# Mutating a nanobody against a BP74 N-terminal domain-containing protein

The starting design is a nanobody that meets its target, a BP74 N-terminal domain-containing protein, with all three CDR loops and part of its framework.

Starting design: QVQLVETGGGLVQPGGSLRLSCTASGFPFISFSMTWYRQAPGKQRELVAVISGGGDIINYTDSVRGRFTISRDNTKNMVYLQMNSLKPEDTAVYYCNVGAFSSWGQGTQVTVSS

Target, possibly one domain of the full protein: MATPTRFAFTQPSSPGTEFIIELTDENTIAHARRILSGEEKNEIHVHGRIIKRTQPYNPRFSFHLDPATIRFFEIAIEVCDANMVYVEDHLDEAGGAFLPGGHWCPWDSKLTREVT

In silico complex, binder last:
Amino acid sequence: MATPTRFAFTQPSSPGTEFIIELTDENTIAHARRILSGEEKNEIHVHGRIIKRTQPYNPRFSFHLDPATIRFFEIAIEVCDANMVYVEDHLDEAGGAFLPGGHWCPWDSKLTREVT
Amino acid sequence: QVQLVETGGGLVQPGGSLRLSCTASGFPFISFSMTWYRQAPGKQRELVAVISGGGDIINYTDSVRGRFTISRDNTKNMVYLQMNSLKPEDTAVYYCNVGAFSSWGQGTQVTVSS
Repeated sequence: MATPTRFAFTQPSSPGTEFIIELTDENTIAHARRILSGEEKNEIHVHGRIIKRTQPYNPRFSFHLDPATIRFFEIAIEVCDANMVYVEDHLDEAGGAFLPGGHWCPWDSKLTREVT
Repeated sequence: QVQLVETGGGLVQPGGSLRLSCTASGFPFISFSMTWYRQAPGKQRELVAVISGGGDIINYTDSVRGRFTISRDNTKNMVYLQMNSLKPEDTAVYYCNVGAFSSWGQGTQVTVSS
């Protein structure tokens, strides 16, 4: 298990807002770094399962992504794309018809930086 | 309530073209990706094309790349699928879907045969 490492992503549909994720798997951390360096150009969008509780590293939101579930994707066939502000505003609805299973895969997500 | 209405299907000869339309309501359209799926008889529903809310991310399944074009009009809450060089294997019911919700419309039938 790697040292927990944090990354920020943004969405063009929510300009000026960063969402912070924490990664604990060595392979996933390396994948995130390849996205930031430009070596990975295909599997670049964030997917994870919502936990409806604030984490200190992601203080702008009432939820975070379960670090154990975070992966990167190119194309998702599941019902999971939503804007981060919409998720925050409708968080109680997540896990029903909206974001079934609590899975969230913002298609326009772009990693921007590793958090130091 | 999310509503999705697909139109524009029909019978067409191989090599022909069709343009599918989807009217979406009940959600803030620009905030969500829109996807076209298709389902042939006896097969699982498969992804065809996807477009992000802003229109800047577009992708296609390999079997339609170069032949189909997805687009959206955020002022009319419409998504489109332009289908060119149609083949018999494109025969299916086509559905549009919004990426965050598990709601489906009736779909529109596309039949490609001589």

Nothing here is measured: structures and binding outcomes alike are computational predictions. Numbering is sequential along each chain and follows no antibody scheme.

In CDR3, Gly99, Ala100 and Ser102 pair backbone to backbone with the target, while Phe101 lies against target Tyr86 and Phe98. In CDR1, Pro28 and Phe32 also meet target Tyr86, and Ser33 hydrogen-bonds to target Asp81. CDR2 rests on target Trp107, and framework residues Tyr37 and Leu47 reach target Ile77. Each variant is built on and compared with the baseline, the best design so far.

## V50P/G99S

What does V50P/G99S do to the predicted strength of the complex?

Prediction: It weakens it. In the baseline, Val50 rests on target Trp107 and Gly99 pairs with the backbone of target Cys80 and Asp81. The variant cannot be placed reliably. Proline may distort its strand, or serine may crowd the paired backbones.

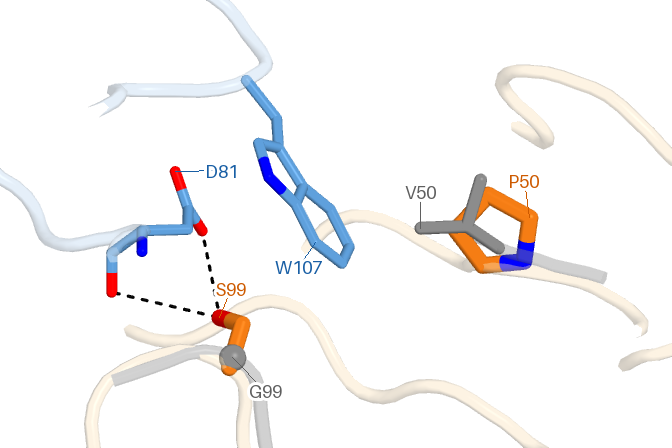
G99S and V50P near target Asp81 and Trp107, with old side chains gray, new ones orange and target residues blue. The close-ups each come from a single predicted structure, whose polar contacts are dashed; the text follows the consensus of the predictions, so the two can differ.

## G99M/A100F

What is the expected net effect of G99M/A100F on binding?

Prediction: A net loss. Both original residues hydrogen-bond to the target's backbone, Ala100 at target Asp81 and Leu99. No dependable pose emerges, and so close an approach may leave little room for large side chains.

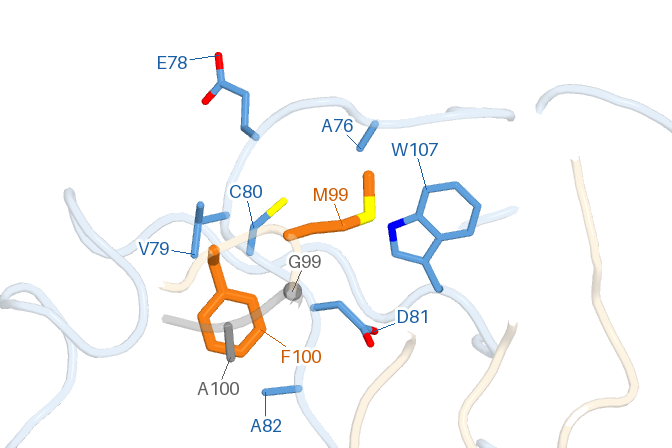
A100F and G99M laid onto the earlier pose, near target Val79, Cys80 and Asp81.

## F32L/S102N

What consequence does F32L/S102N have for modelled binding?

Prediction: Binding becomes weaker. Phe32 lies against target Ala82 and Tyr86, and Ser102 pairs with the backbone of target Ala97. The variant's placement is uncertain, but leucine may cover that patch less well than a flat ring.

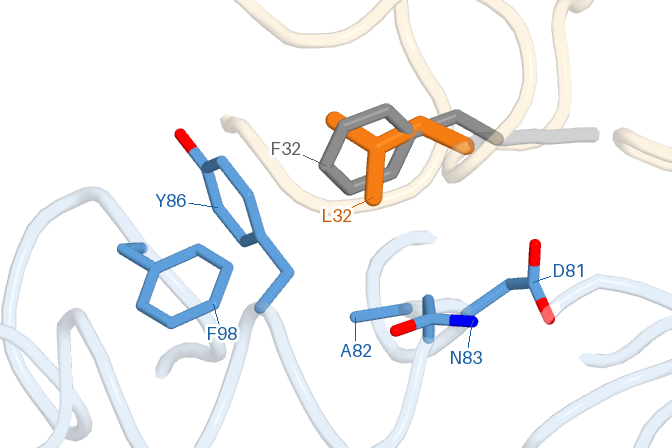
F32L beside target Ala82, Asn83 and Tyr86.

## I57Y/A100N

Is I57Y/A100N predicted to be better, worse or a tie?

Prediction: Worse. Ile57 contacts target Trp107 and Asp108, and Ala100 sits against target Phe98. The new contacts cannot be trusted. Tyrosine's bulk or a buried asparagine amide could be responsible.

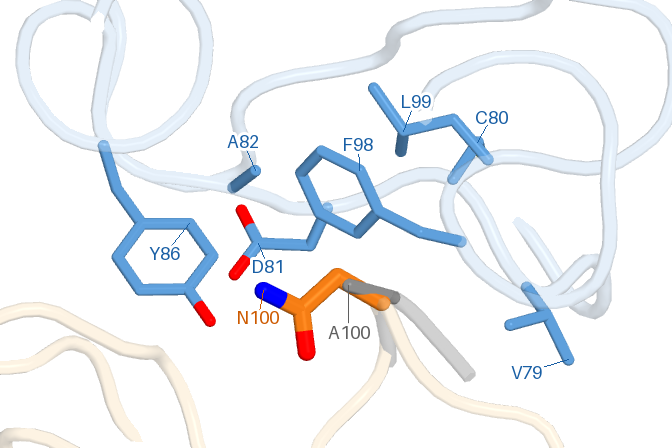
A100N among target Asp81, Phe98 and Leu99.

## V50T/G99L

Does V50T/G99L cost anything in predicted binding?

Prediction: Yes, binding weakens. The variant finds no convincing pose. Threonine brings a hydroxyl to a nonpolar contact with target Trp107, and leucine may obstruct the backbone pairing with target Cys80 and Asp81.

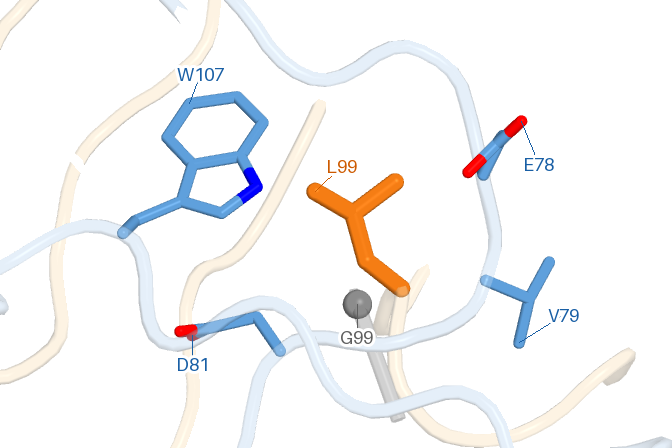
G99L near target Glu78, Val79 and Asp81.

## F101L/S102R

Is F101L/S102R expected to be a stronger or a weaker candidate?

Prediction: Much stronger, it seems, and it becomes the baseline. Leu101 keeps the contact with target Tyr86 but leaves target Phe98. Arg102 lies against target Ala97, where serine makes a backbone hydrogen bond.

The whole binder shifts. Ile30 reaches target Ser13, and Ser31 pairs with the backbone of target Asn83, while Tyr37 and Leu47 release target Ile77 and Asn59 leaves target Ile75. The gain may come from this closer seating of CDR1, though neither mutation can be credited alone.

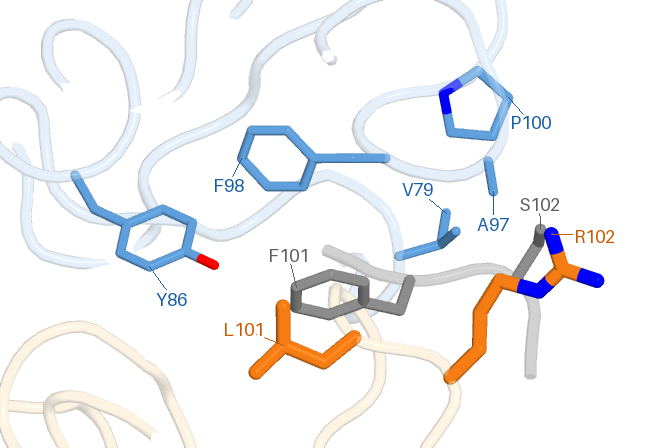
F101L and S102R with target Tyr86, Ala97 and Phe98.

## G54S/I57L

What does G54S/I57L do to the computed strength of the complex?

Prediction: It strengthens it, and both mutations carry forward. Gly54 only grazes target Ser13 and Asp108, whereas Ser54 settles against target Pro12. Leu57 keeps target Trp107 but gives up Asp108, and binder Asn59 loosens from that tryptophan. A small side chain at position 54 plausibly fills a gap, although leucine may also fit the ring better.

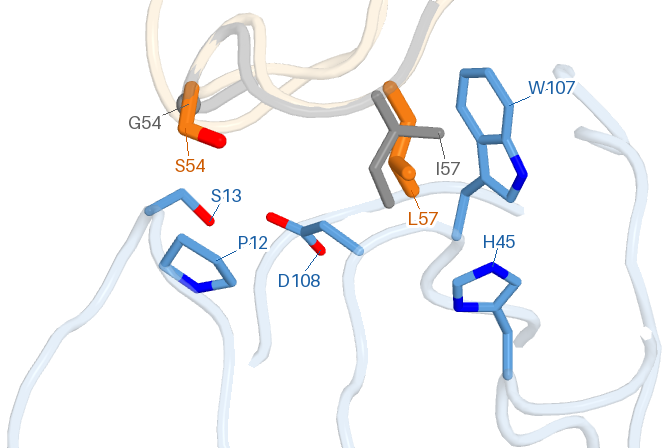
I57L and G54S with target Pro12, Ser13, Trp107 and Asp108.

## L101K/R102L

What is the net effect on modelled binding when the baseline takes L101K/R102L?

Prediction: A large net loss. Lys101 leaves target Tyr86 and only brushes target Val79 and Ala97. Leu102 loses arginine's contact with target Ala97 and finds no lasting replacement. The binder shifts, gaining contact with target Asp81 and Ile75 but losing packing at target Ser13, Ala76 and Asn83. Charged lysine probably suits the tyrosine patch less well than leucine.

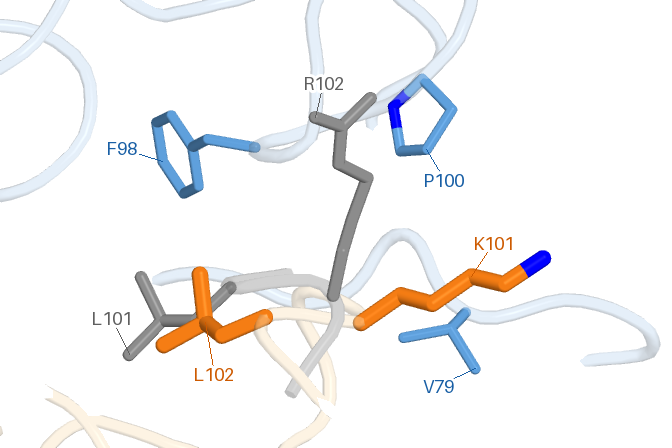
L101K and R102L near target Val79, Phe98 and Pro100, with the old binder laid onto the new pose.

## S52L/N59Y

What consequence is S52L/N59Y expected to have for binding?

Prediction: Binding becomes much weaker. Ser52 sits against target Trp107, and Asn59 skims target Ile75 and Trp107. Both replacements are larger and may overcrowd the tryptophan, but there is no reliable pose to confirm this.

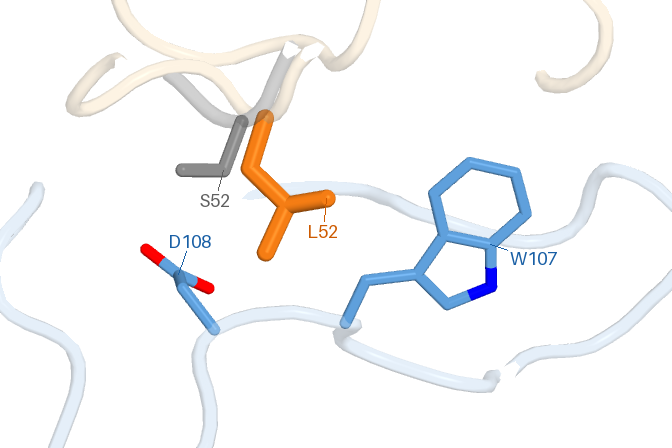
S52L beside target Trp107 and Asp108.

## D56V/G99I

Does D56V/G99I come out better, worse or tied?

Prediction: Far worse. Faint contacts become closer ones: Val56 meets target Pro12, and Ile99 meets target Ile77, Glu78 and Val79. Binder Leu47 and Val50 also reach that isoleucine. However, Val50 leaves target Ala76, and Ala100 loses the backbone hydrogen bond it makes to target Glu78 in the baseline. The extra packing apparently cannot repay those losses.

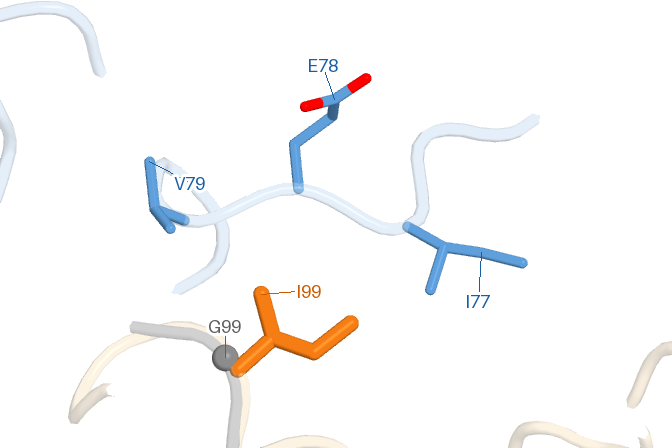
G99I with target Ile77, Glu78 and Val79.

## P28F/F32I

Does P28F/F32I carry a cost in computed binding?

Prediction: Yes, a large one. Pro28 and Phe32 both lie against target Tyr86. Phe28 makes no lasting contact, and Ile32 keeps the tyrosine but loses target Ala82. Although Ser31 now touches target Tyr86, this patch seems to need a particular shape as well as nonpolar surface.

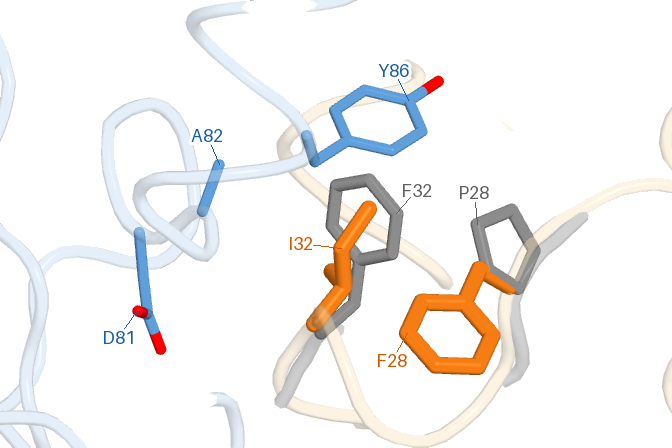
F32I and P28F with target Asp81, Ala82 and Tyr86.

## I51H/A100E

Would I51H/A100E be a stronger or a weaker predicted binder?

Prediction: Much weaker, it seems. Ile51 hardly reaches target Trp107, while Ala100 pairs with the backbone of target Glu78. The variant's pose is unresolved. Glutamate could be repelled by target Glu78 and Asp81, or histidine could disturb the binder's own packing.

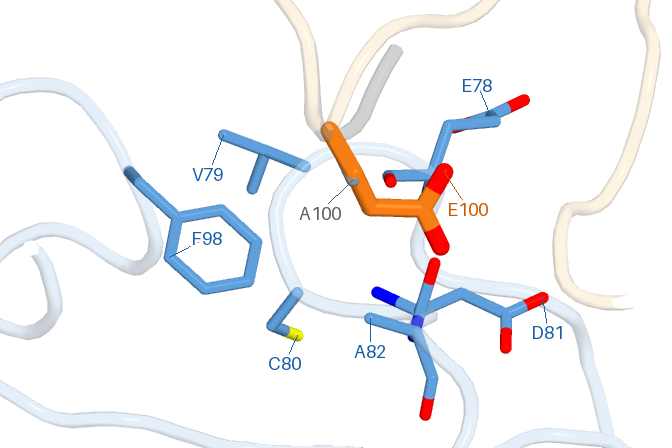
A100E laid onto the earlier pose, near target Glu78, Asp81 and Phe98.

## S33R/L57D

What does S33R/L57D do to the modelled strength of the complex?

Prediction: It weakens it greatly. Ser33 hydrogen-bonds to target Asp81, and Leu57 covers target Trp107. No trustworthy arrangement emerges. Arginine complements the acid's charge but may be too long for the space, and aspartate is a poor substitute for leucine against an aromatic ring.

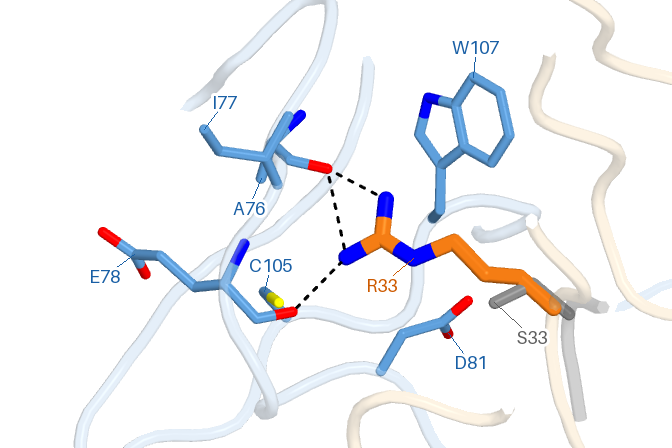
S33R among target Glu78, Asp81 and Trp107.

## F29I/S31A

What net effect on binding is predicted for F29I/S31A?

Prediction: A net gain, and the variant becomes the baseline. Ala31 keeps the backbone hydrogen bond with target Asn83, while its packing moves from that residue to target Tyr86, a reasonable partner for a methyl group. Ser33 adds a backbone hydrogen bond to target Asp81 and Asp56 meets target Pro12, although Val50 leaves target Ala76. Position 29 has no stable target contact before or after, so any contribution from it is probably indirect.

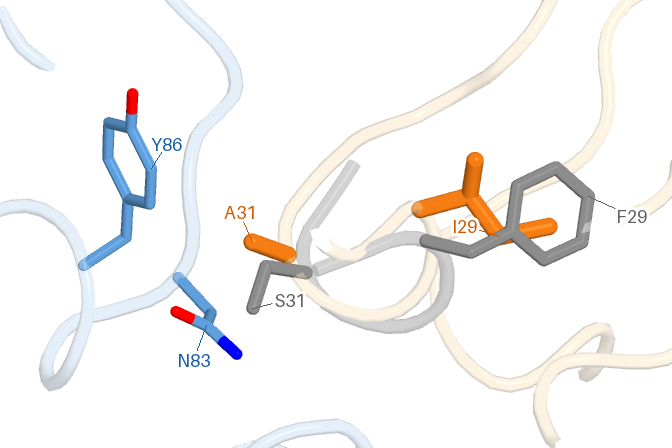
S31A and F29I with target Asn83 and Tyr86.

## I51Y/S54N

What consequence does I51Y/S54N have for computed binding?

Prediction: Binding becomes much weaker. Asn54 trades serine's packing against target Pro12 and Ser13 for a hydrogen bond to that proline's backbone. Tyr51 loses a marginal contact with target Trp107. These small changes do not readily explain so large a loss.

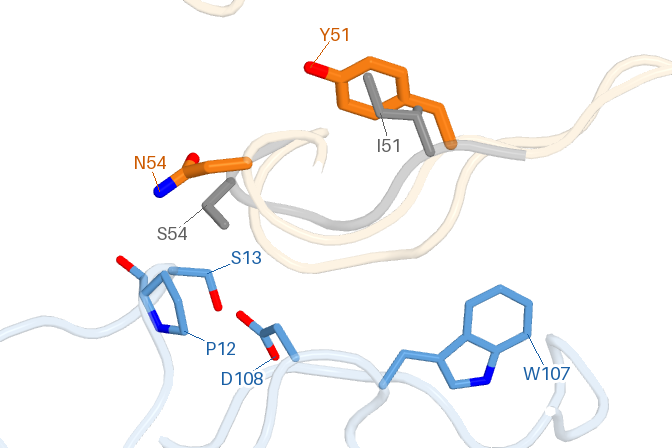
S54N and I51Y with target Pro12, Ser13 and Trp107.

## N59W/G99W

Which label fits N59W/G99W: better, worse or tie?

Prediction: Worse. Where the old residues only graze the surface, Trp59 lies against target Ile75, and Trp99 against target Ile77, Glu78 and Val79. Yet Ala100 loses its backbone bond to target Glu78, and Arg102 leaves target Ala97. As with isoleucine, bulk at position 99 may prop CDR3 away from the target.

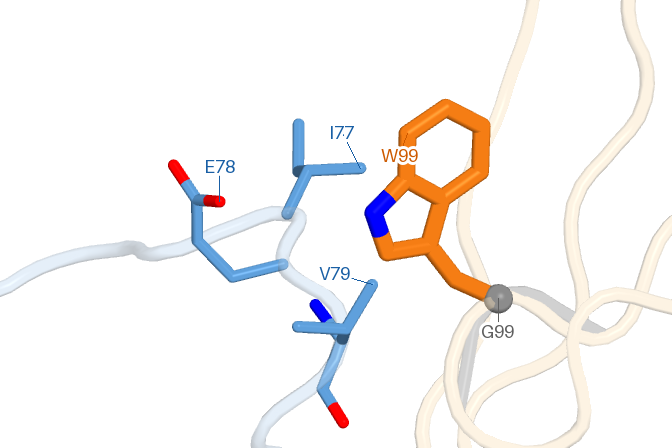
G99W with target Ile77, Glu78 and Val79.

## The resulting design and what the target wants

The best design overall carries F29I/S31A/G54S/I57L/F101L/S102R. It is predicted to bind far better than the start, with a confidently modelled interface.

Final sequence: QVQLVETGGGLVQPGGSLRLSCTASGFPIIAFSMTWYRQAPGKQRELVAVISGSGDLINYTDSVRGRFTISRDNTKNMVYLQMNSLKPEDTAVYYCNVGALRSWGQGTQVTVSS

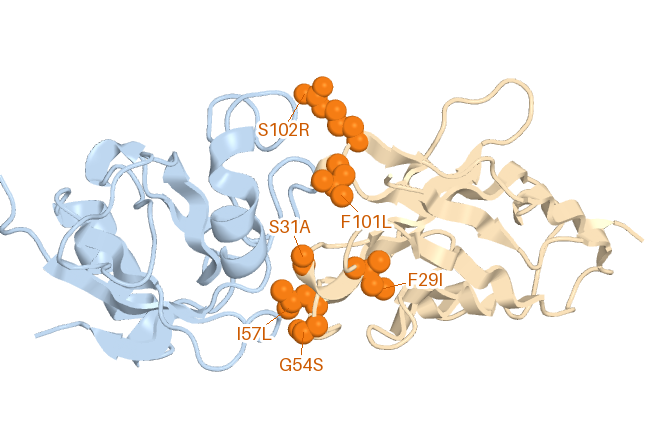
The whole final complex, with the target pale blue, the binder pale orange and side chains that differ from the start as orange spheres.

The predictions favor a fitted nonpolar cluster around target Tyr86, built from binder Pro28, Ala31, Phe32 and Leu101. Target Trp107 anchors a second patch, met by aliphatic Val50 and Leu57 and small Ser52. Binder Ile30, Ser54 and Asp56 together cover target Pro12 and Ser13.

Hydrogen bonds, mostly involving backbone, tie the interface together: binder Ala31 to target Asn83, Ser33 to target Asp81, Ala100 to target Glu78, and Arg102 to target Ala97. Small residues are favored at binder positions 31, 33, 99 and 100, while position 102 accommodates a long arginine. Every variant that replaces Gly99 or Ala100 fares worse.

The predictions argue against bulk where the backbones approach, charge at binder positions 57 and 101, and extra packing gained at the expense of a backbone hydrogen bond. Because every mutation comes with a partner, these preferences for single positions remain inferences.